# Interface mutations in a minibinder against 2-dehydro-3-deoxy-6-phosphogalactonate aldolase

The target was 2-dehydro-3-deoxy-6-phosphogalactonate aldolase from Pseudomonadota.

Target sequence: MIDLTAALAENPLIAILRGLAPENARPVSDVLFDAGFRIIEVPLNSPDPLESIAQIVAKHGVQAIVGAGTVLTTDQVGAVADAGGRIIVSPNMNPDVGRAAVARGLYWCPGVMTPSEAFTALDIGASVLKFFPAEMVPPAAIAAMRAVLPADAVVAAVGGITPDTMASYHAAGADGYGLGSALFKPSYTLDDIDRRARAFTSVLEELG

Starting binder sequence: MDEAYRRFFDNLERQAESGEGGAQARAILELREWFRERYGSDDPSAFFDYLEDLDADEYDDFLDALAAR

All structures and binding outcomes described here were predicted by computation, not measured.

## Side chains along helices 2 and 3

Round 1 introduced D53T in binder helix 3, where Asp53 formed a hydrogen bond with target Ser181. The modelled interface deteriorated, and the starting design remained the running best. Thr53 only grazed Ser181, and binder Glu52 no longer lay against target Phe132. The branched threonine probably could not place its hydroxyl where the carboxylate had reached.

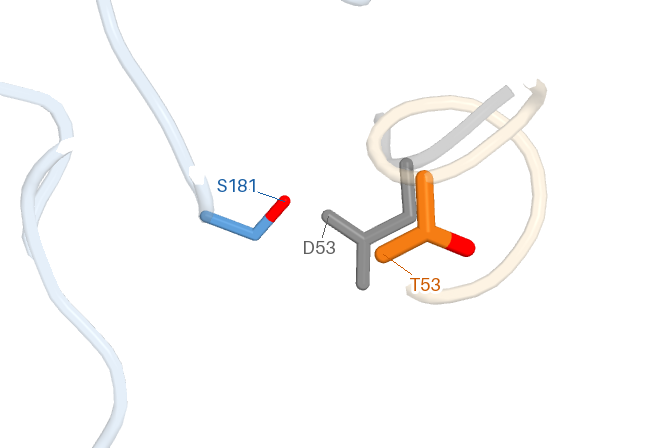
D53T beside target Ser181, with the old side chain in gray, the new one in orange and the target in blue. In every panel, a dashed line is a polar contact in that particular model; only those that persist from model to model count as bonds in the text.

Round 2 tested G21L in helix 2, at a glycine that made only marginal contact with target Thr114, Ser116 and Glu117. The variant outperformed the starting design in silico and became the running best. Leu21 rested against Ser116 and Glu117, and the backbone of binder Ala23 gained a hydrogen bond to target Glu117. Leucine likely covered surface that glycine had left open, and its stronger helical preference may have steadied this segment.

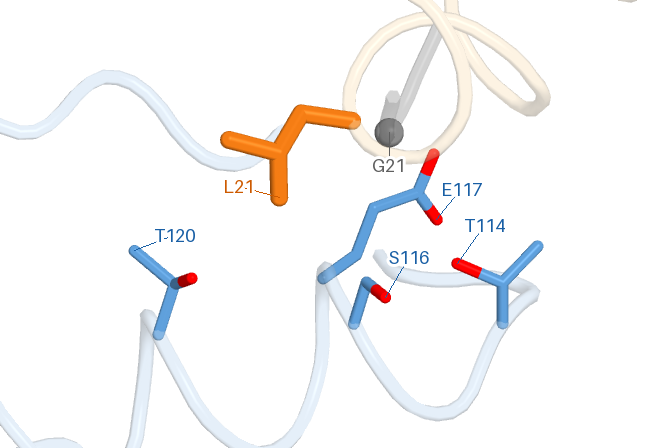
G21L with target Thr114, Ser116, Glu117 and Thr120.

In round 3, E30Q removed the charge from a helix 2 residue that had no persistent contact with the target. Predicted binding was essentially unchanged, and the mutation was not kept. Gln30 found no lasting partner either, suggesting that this position lay outside the interface.

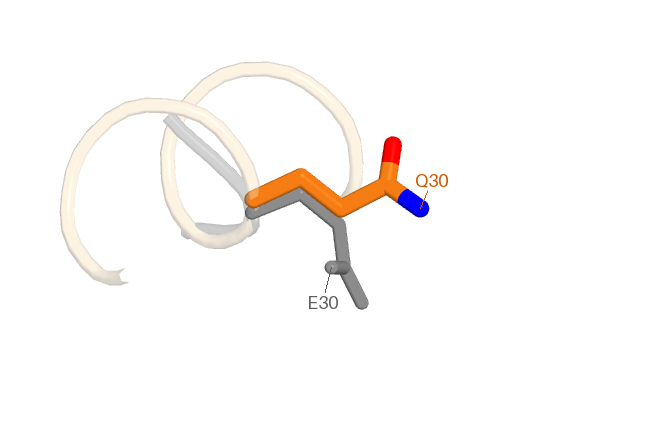
E30Q, with no target residue near enough to be drawn.

Round 4 made D49A in helix 3. Asp49 had lain against target Arg18, forming a salt bridge with it and a hydrogen bond with target Asn45. The mutation was expected to enhance affinity and was carried forward. Ala49 scarcely reached Arg18, and binder Ser45 lost its backbone hydrogen bond to Asn45. However, binder Glu52 gained contact with target Ile16 and a backbone-to-backbone hydrogen bond with target Gly160, while binder Leu54 met target Pro133. The small side chain may have let the helix settle into a position worth more than the polar contacts it gave up.

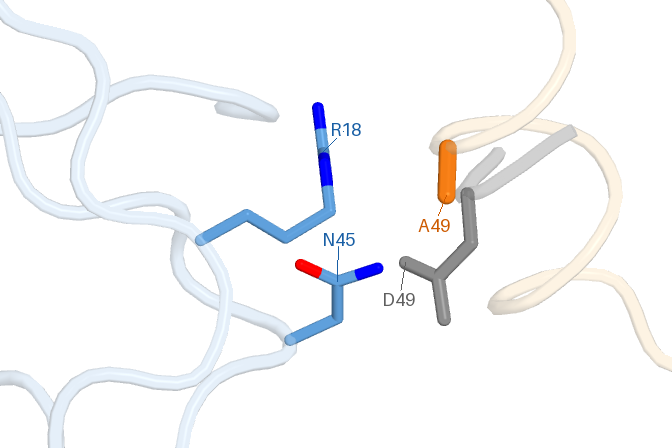
D49A with target Arg18 and Asn45.

## The start of helix 2

Round 5 applied L21F to the binder leucine that lay against target Ser116 and Glu117. The result was a large predicted loss, so Leu21 stayed. Phe21 contacted target Met93, Glu117 and Thr120, but binder Gln15 lost its hydrogen bond to target Asn92. The site appeared to accommodate leucine, whereas a larger, rigid ring may have disturbed the neighbouring polar contacts.

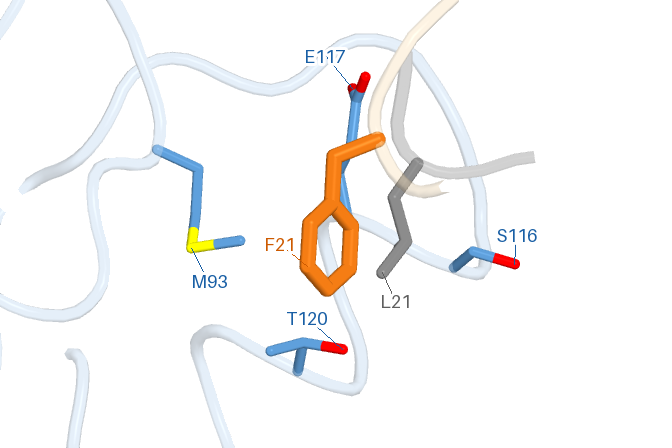
L21F with target Met93, Ser116, Glu117 and Thr120.

Round 6 examined Q24T. Binder Gln24 hydrogen-bonded to the backbone of target Pro91, Gly111 and Phe132, sat against Asn92, Val112 and Met113, and bonded to Glu117 through its own backbone. The modelled interface deteriorated sharply, and Gln24 was retained. Thr24 still touched Asn92 and Met113 and added hydrogen bonds to Glu117 and the Met113 backbone, but the bonds to Pro91, Gly111 and Phe132 disappeared. Elsewhere, binder Ile28 gained contact with target Pro91, while binder Leu54 parted from target Glu135. Threonine was probably too short to reach the backbone groups that the glutamine amide had linked.

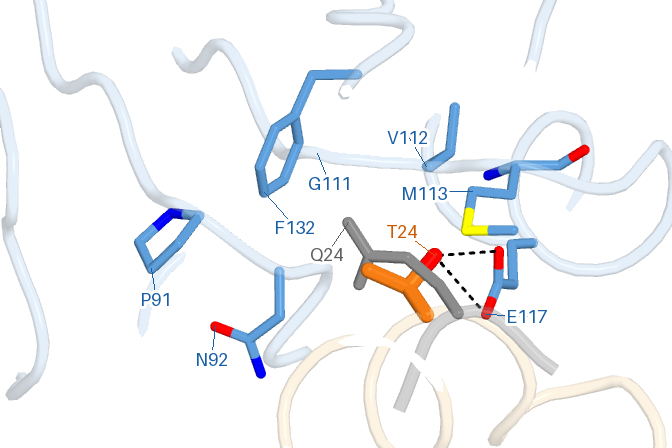
Q24T among target Pro91, Asn92, Gly111, Val112, Met113, Glu117 and Phe132.

## Helix 3, the loop before helix 2, and helix 4

In round 7, S45E replaced a helix 3 serine that touched target Asn45 and hydrogen-bonded to it. This variant underperformed the running best in silico and was set aside. Glu45 only brushed Asn45. Binder Glu52 lost its contacts with target Ile16, Gly160 and Gly180 and bonded to target Thr70, and binder Phe62 reached target Met136. The longer, charged side chain seemed unable to reproduce serine's close hydrogen bond and may have shifted the helix.

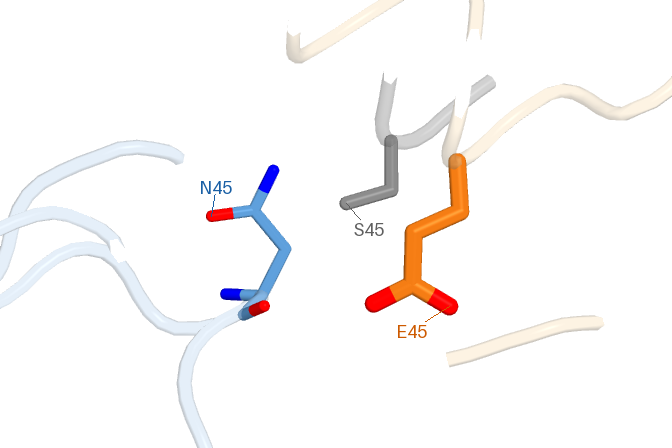
S45E beside target Asn45.

Round 8 introduced L51H, at a helix 3 leucine that rested on target Phe132. The mutation was expected to reduce affinity severely and was dropped. The variant could not be placed reliably on the target, so its contacts were unknown. A polar imidazole was plausibly a poor substitute for an aliphatic side chain against the phenyl ring.

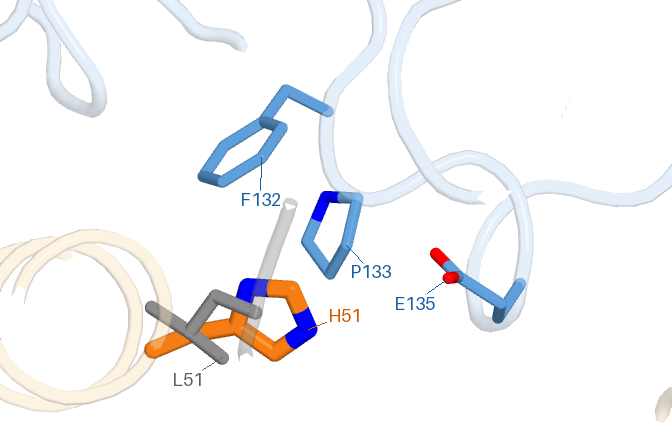
L51H with target Phe132, Pro133 and Glu135.

Round 9 tested E20P in the loop before helix 2, where Glu20 hydrogen-bonded to target Ser116. The modelled interface improved, making this variant the running best. Pro20 lacked that bond and made only glancing contact with target Thr114, Ser116 and Glu117, so the contacts did not explain the gain. One possibility is that proline restricted the loop to a shape suited to the complex.

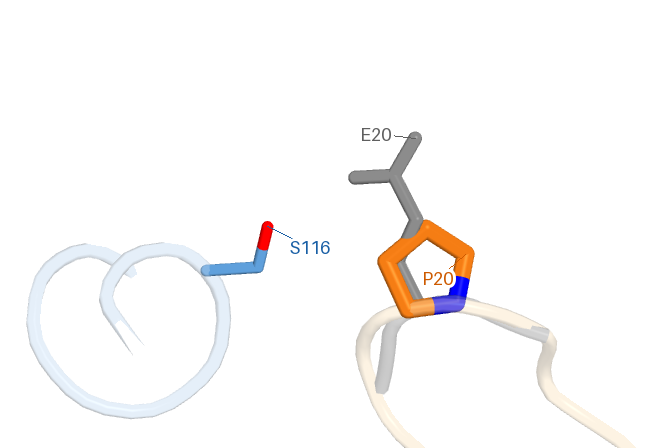
E20P beside target Ser116.

Round 10 made Y59R in helix 4, replacing a tyrosine that lay across target Glu135 and Met136. A large predicted loss followed, and Tyr59 was kept. No dependable binding arrangement emerged for the variant. Although arginine could in principle pair with Glu135, the result suggested that the site relied more on a flat aromatic surface covering the methionine and the nonpolar part of the glutamate.

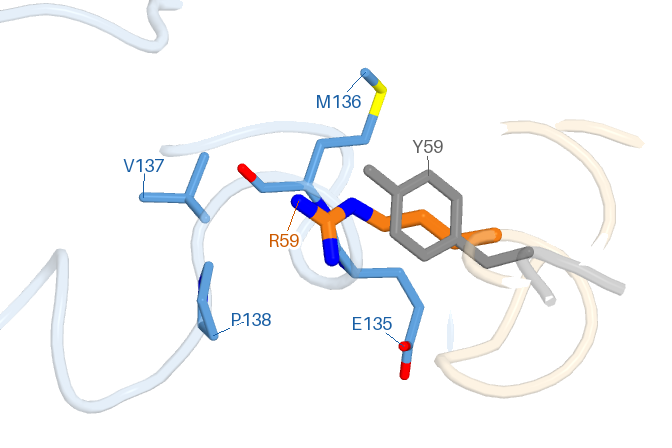
Y59R laid onto the earlier design's pose, with target Glu135, Met136, Val137 and Pro138.

## Positions across helices 1, 2 and 3

In round 11, R7E reversed the charge of a helix 1 residue that leaned on target Thr73. The variant performed about as well as the running best in silico and was not adopted. Glu7 touched Thr73 as arginine had, which implied that this contact depended little on charge.

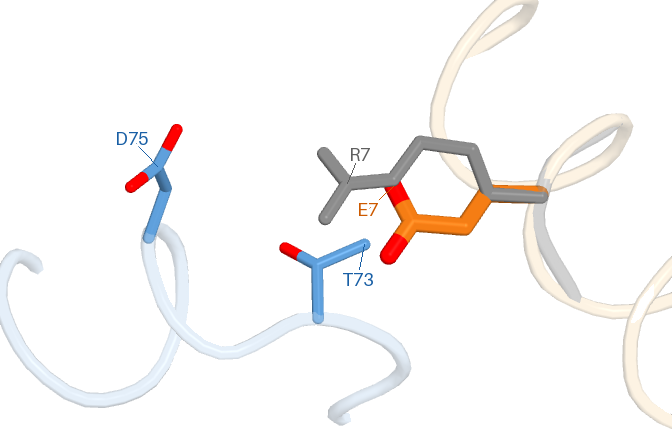
R7E with target Thr73 and Asp75.

Round 12 returned to the binder leucine resting on target Phe132, this time with L51E. The variant heavily underperformed the running best in silico, and Leu51 remained. As with histidine, its position on the target was too uncertain for contacts to be read. Both results pointed to a need for a nonpolar side chain here, and burying a carboxylate would be expected to carry a high desolvation cost.

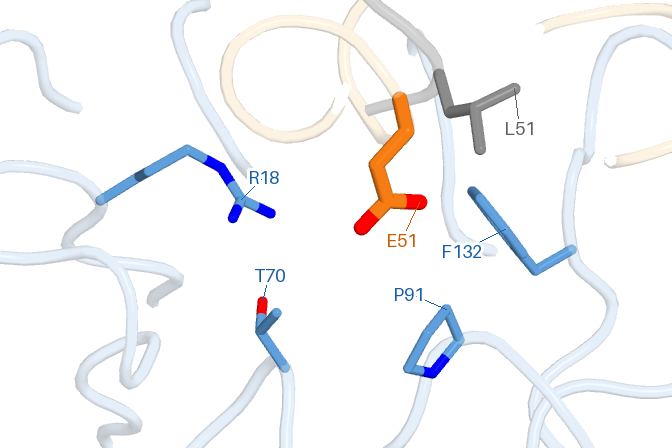
L51E with target Arg18, Thr70, Pro91 and Phe132.

Round 13 applied S45D to the binder serine hydrogen-bonded to target Asn45. The modelled interface deteriorated markedly, and the mutation was discarded. Asp45 hardly met Asn45, and although binder Tyr5 gained a hydrogen bond to that residue, binder Ala23 lost its backbone bond to target Glu117. Since the shorter acid also failed to replace serine, length alone probably did not explain the glutamate result; the negative charge or the missing hydroxyl likely mattered.

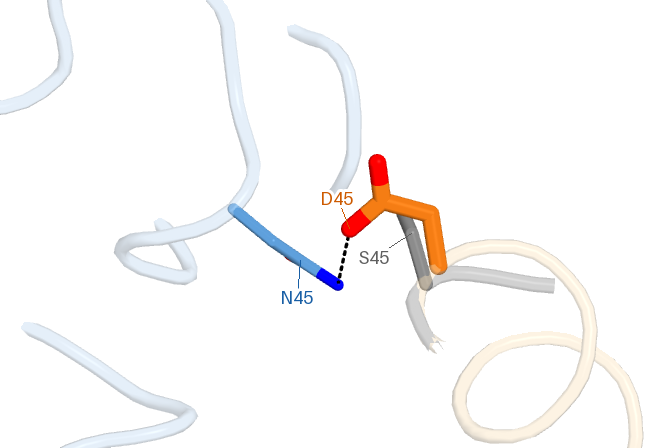
S45D beside target Asn45.

Round 14 examined A49F, at the helix 3 alanine that only skimmed target Arg18. The outcome was a predicted loss, leaving Ala49 in place. Phe49 lay against target Arg18 and Gly19, and other contacts appeared, including binder Leu21 with target Glu117 and the binder Ser45 backbone with target Asn45. However, binder Glu52 lost target Gly180, and binder Leu54 lost target Pro133. The bulky ring may have partly undone the seating of helix 3 that alanine allowed.

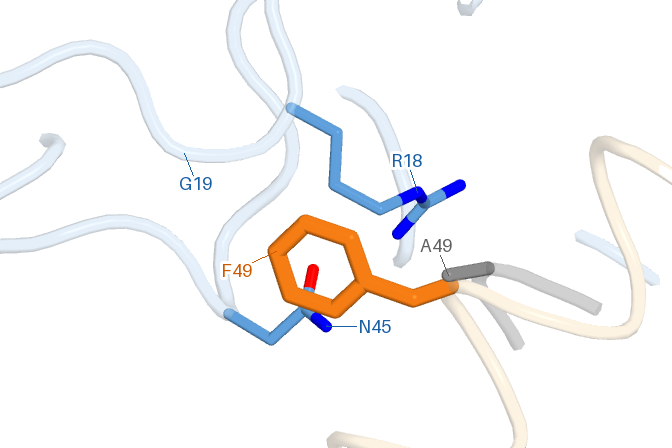
A49F with target Arg18, Gly19 and Asn45.

Round 15 combined S45T+D53H in helix 3, where Ser45 hydrogen-bonded to target Asn45 and Asp53 to target Ser181. The pair was expected to reduce affinity greatly, and neither mutation was kept. The prediction gave no trustworthy placement of the binder. Disturbing polar anchors at both ends of the helix was a plausible cause, but the effects of the two mutations could not be separated.

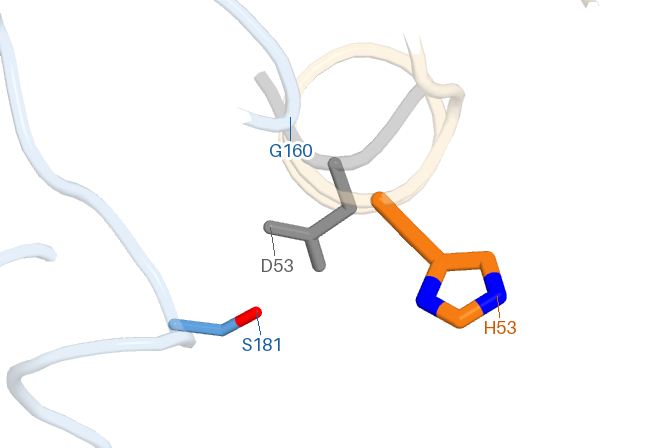
D53H laid onto the earlier design's pose, with target Gly160 and Ser181.

Round 16 combined R7E+W34Y. Binder Arg7 leaned on target Thr73, while Trp34 in helix 2 had no stable contact with the target. The pair produced a predicted gain and was carried forward. Glu7 still touched Thr73, and Tyr34 made no lasting target contact. Because R7E alone had made little difference on the same design, the gain appeared to require W34Y, either by itself or together with Glu7. The contacts offered no explanation, though an effect on the binder's own fold was possible.

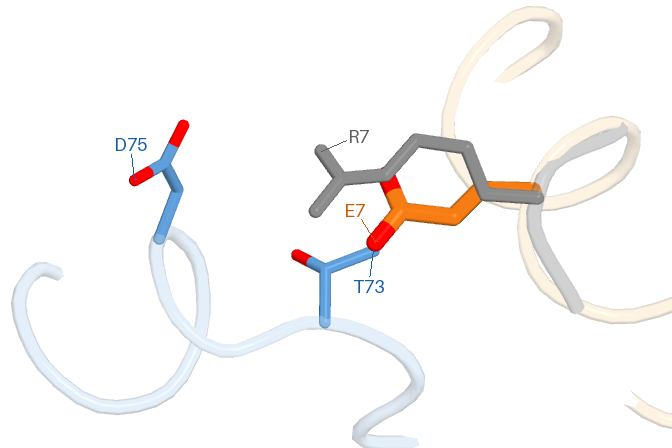
R7E, from R7E+W34Y, with target Thr73 and Asp75.

## The interface as a whole

The best design overall came from round 16 and carried R7E+E20P+G21L+W34Y+D49A. It far outperformed the starting design in silico, and its interface was predicted with confidence.

Final binder sequence: MDEAYREFFDNLERQAESGPLGAQARAILELREYFRERYGSDDPSAFFAYLEDLDADEYDDFLDALAAR

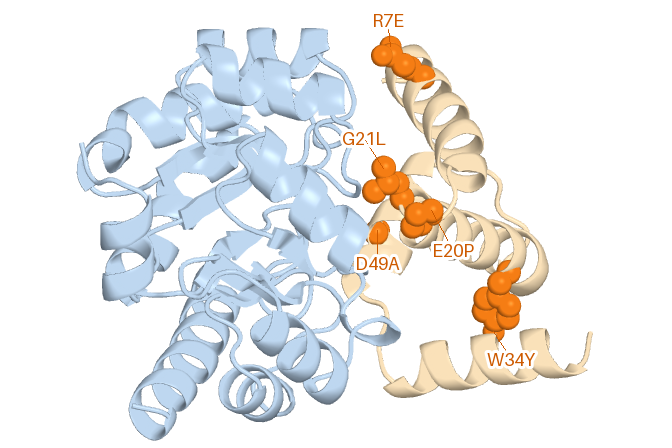
The whole final complex, with the target in pale blue, the binder in pale orange and the side chains that differ from the start as orange spheres.

The predictions favored a binder that combined well-placed polar groups with nonpolar cover. The polar anchors were glutamine at position 24, reaching the backbone of target Pro91 and Phe132; serine at 45, bonded to target Asn45; and aspartate at 53, bonded to target Ser181. The cover came from leucine at 51 on target Phe132, tyrosine at 59 over target Glu135 and Met136, and leucine at 21 against target Ser116. Binder Phe8 and Phe48 also covered target Leu72 and Pro91, binder Gln15 bonded to target Asn92 and Met93, and binder Glu52 paired with target Arg18, although these positions were never varied.

The predictions also favored a small residue at binder position 49, proline at 20 and, at least alongside Glu7, tyrosine at 34, while the charge changes at 7 and 30 mattered little alone. They disfavored phenylalanine at 21 or 49, threonine at 24 or 53, acidic residues at 45, polar or charged residues at 51, and arginine at 59.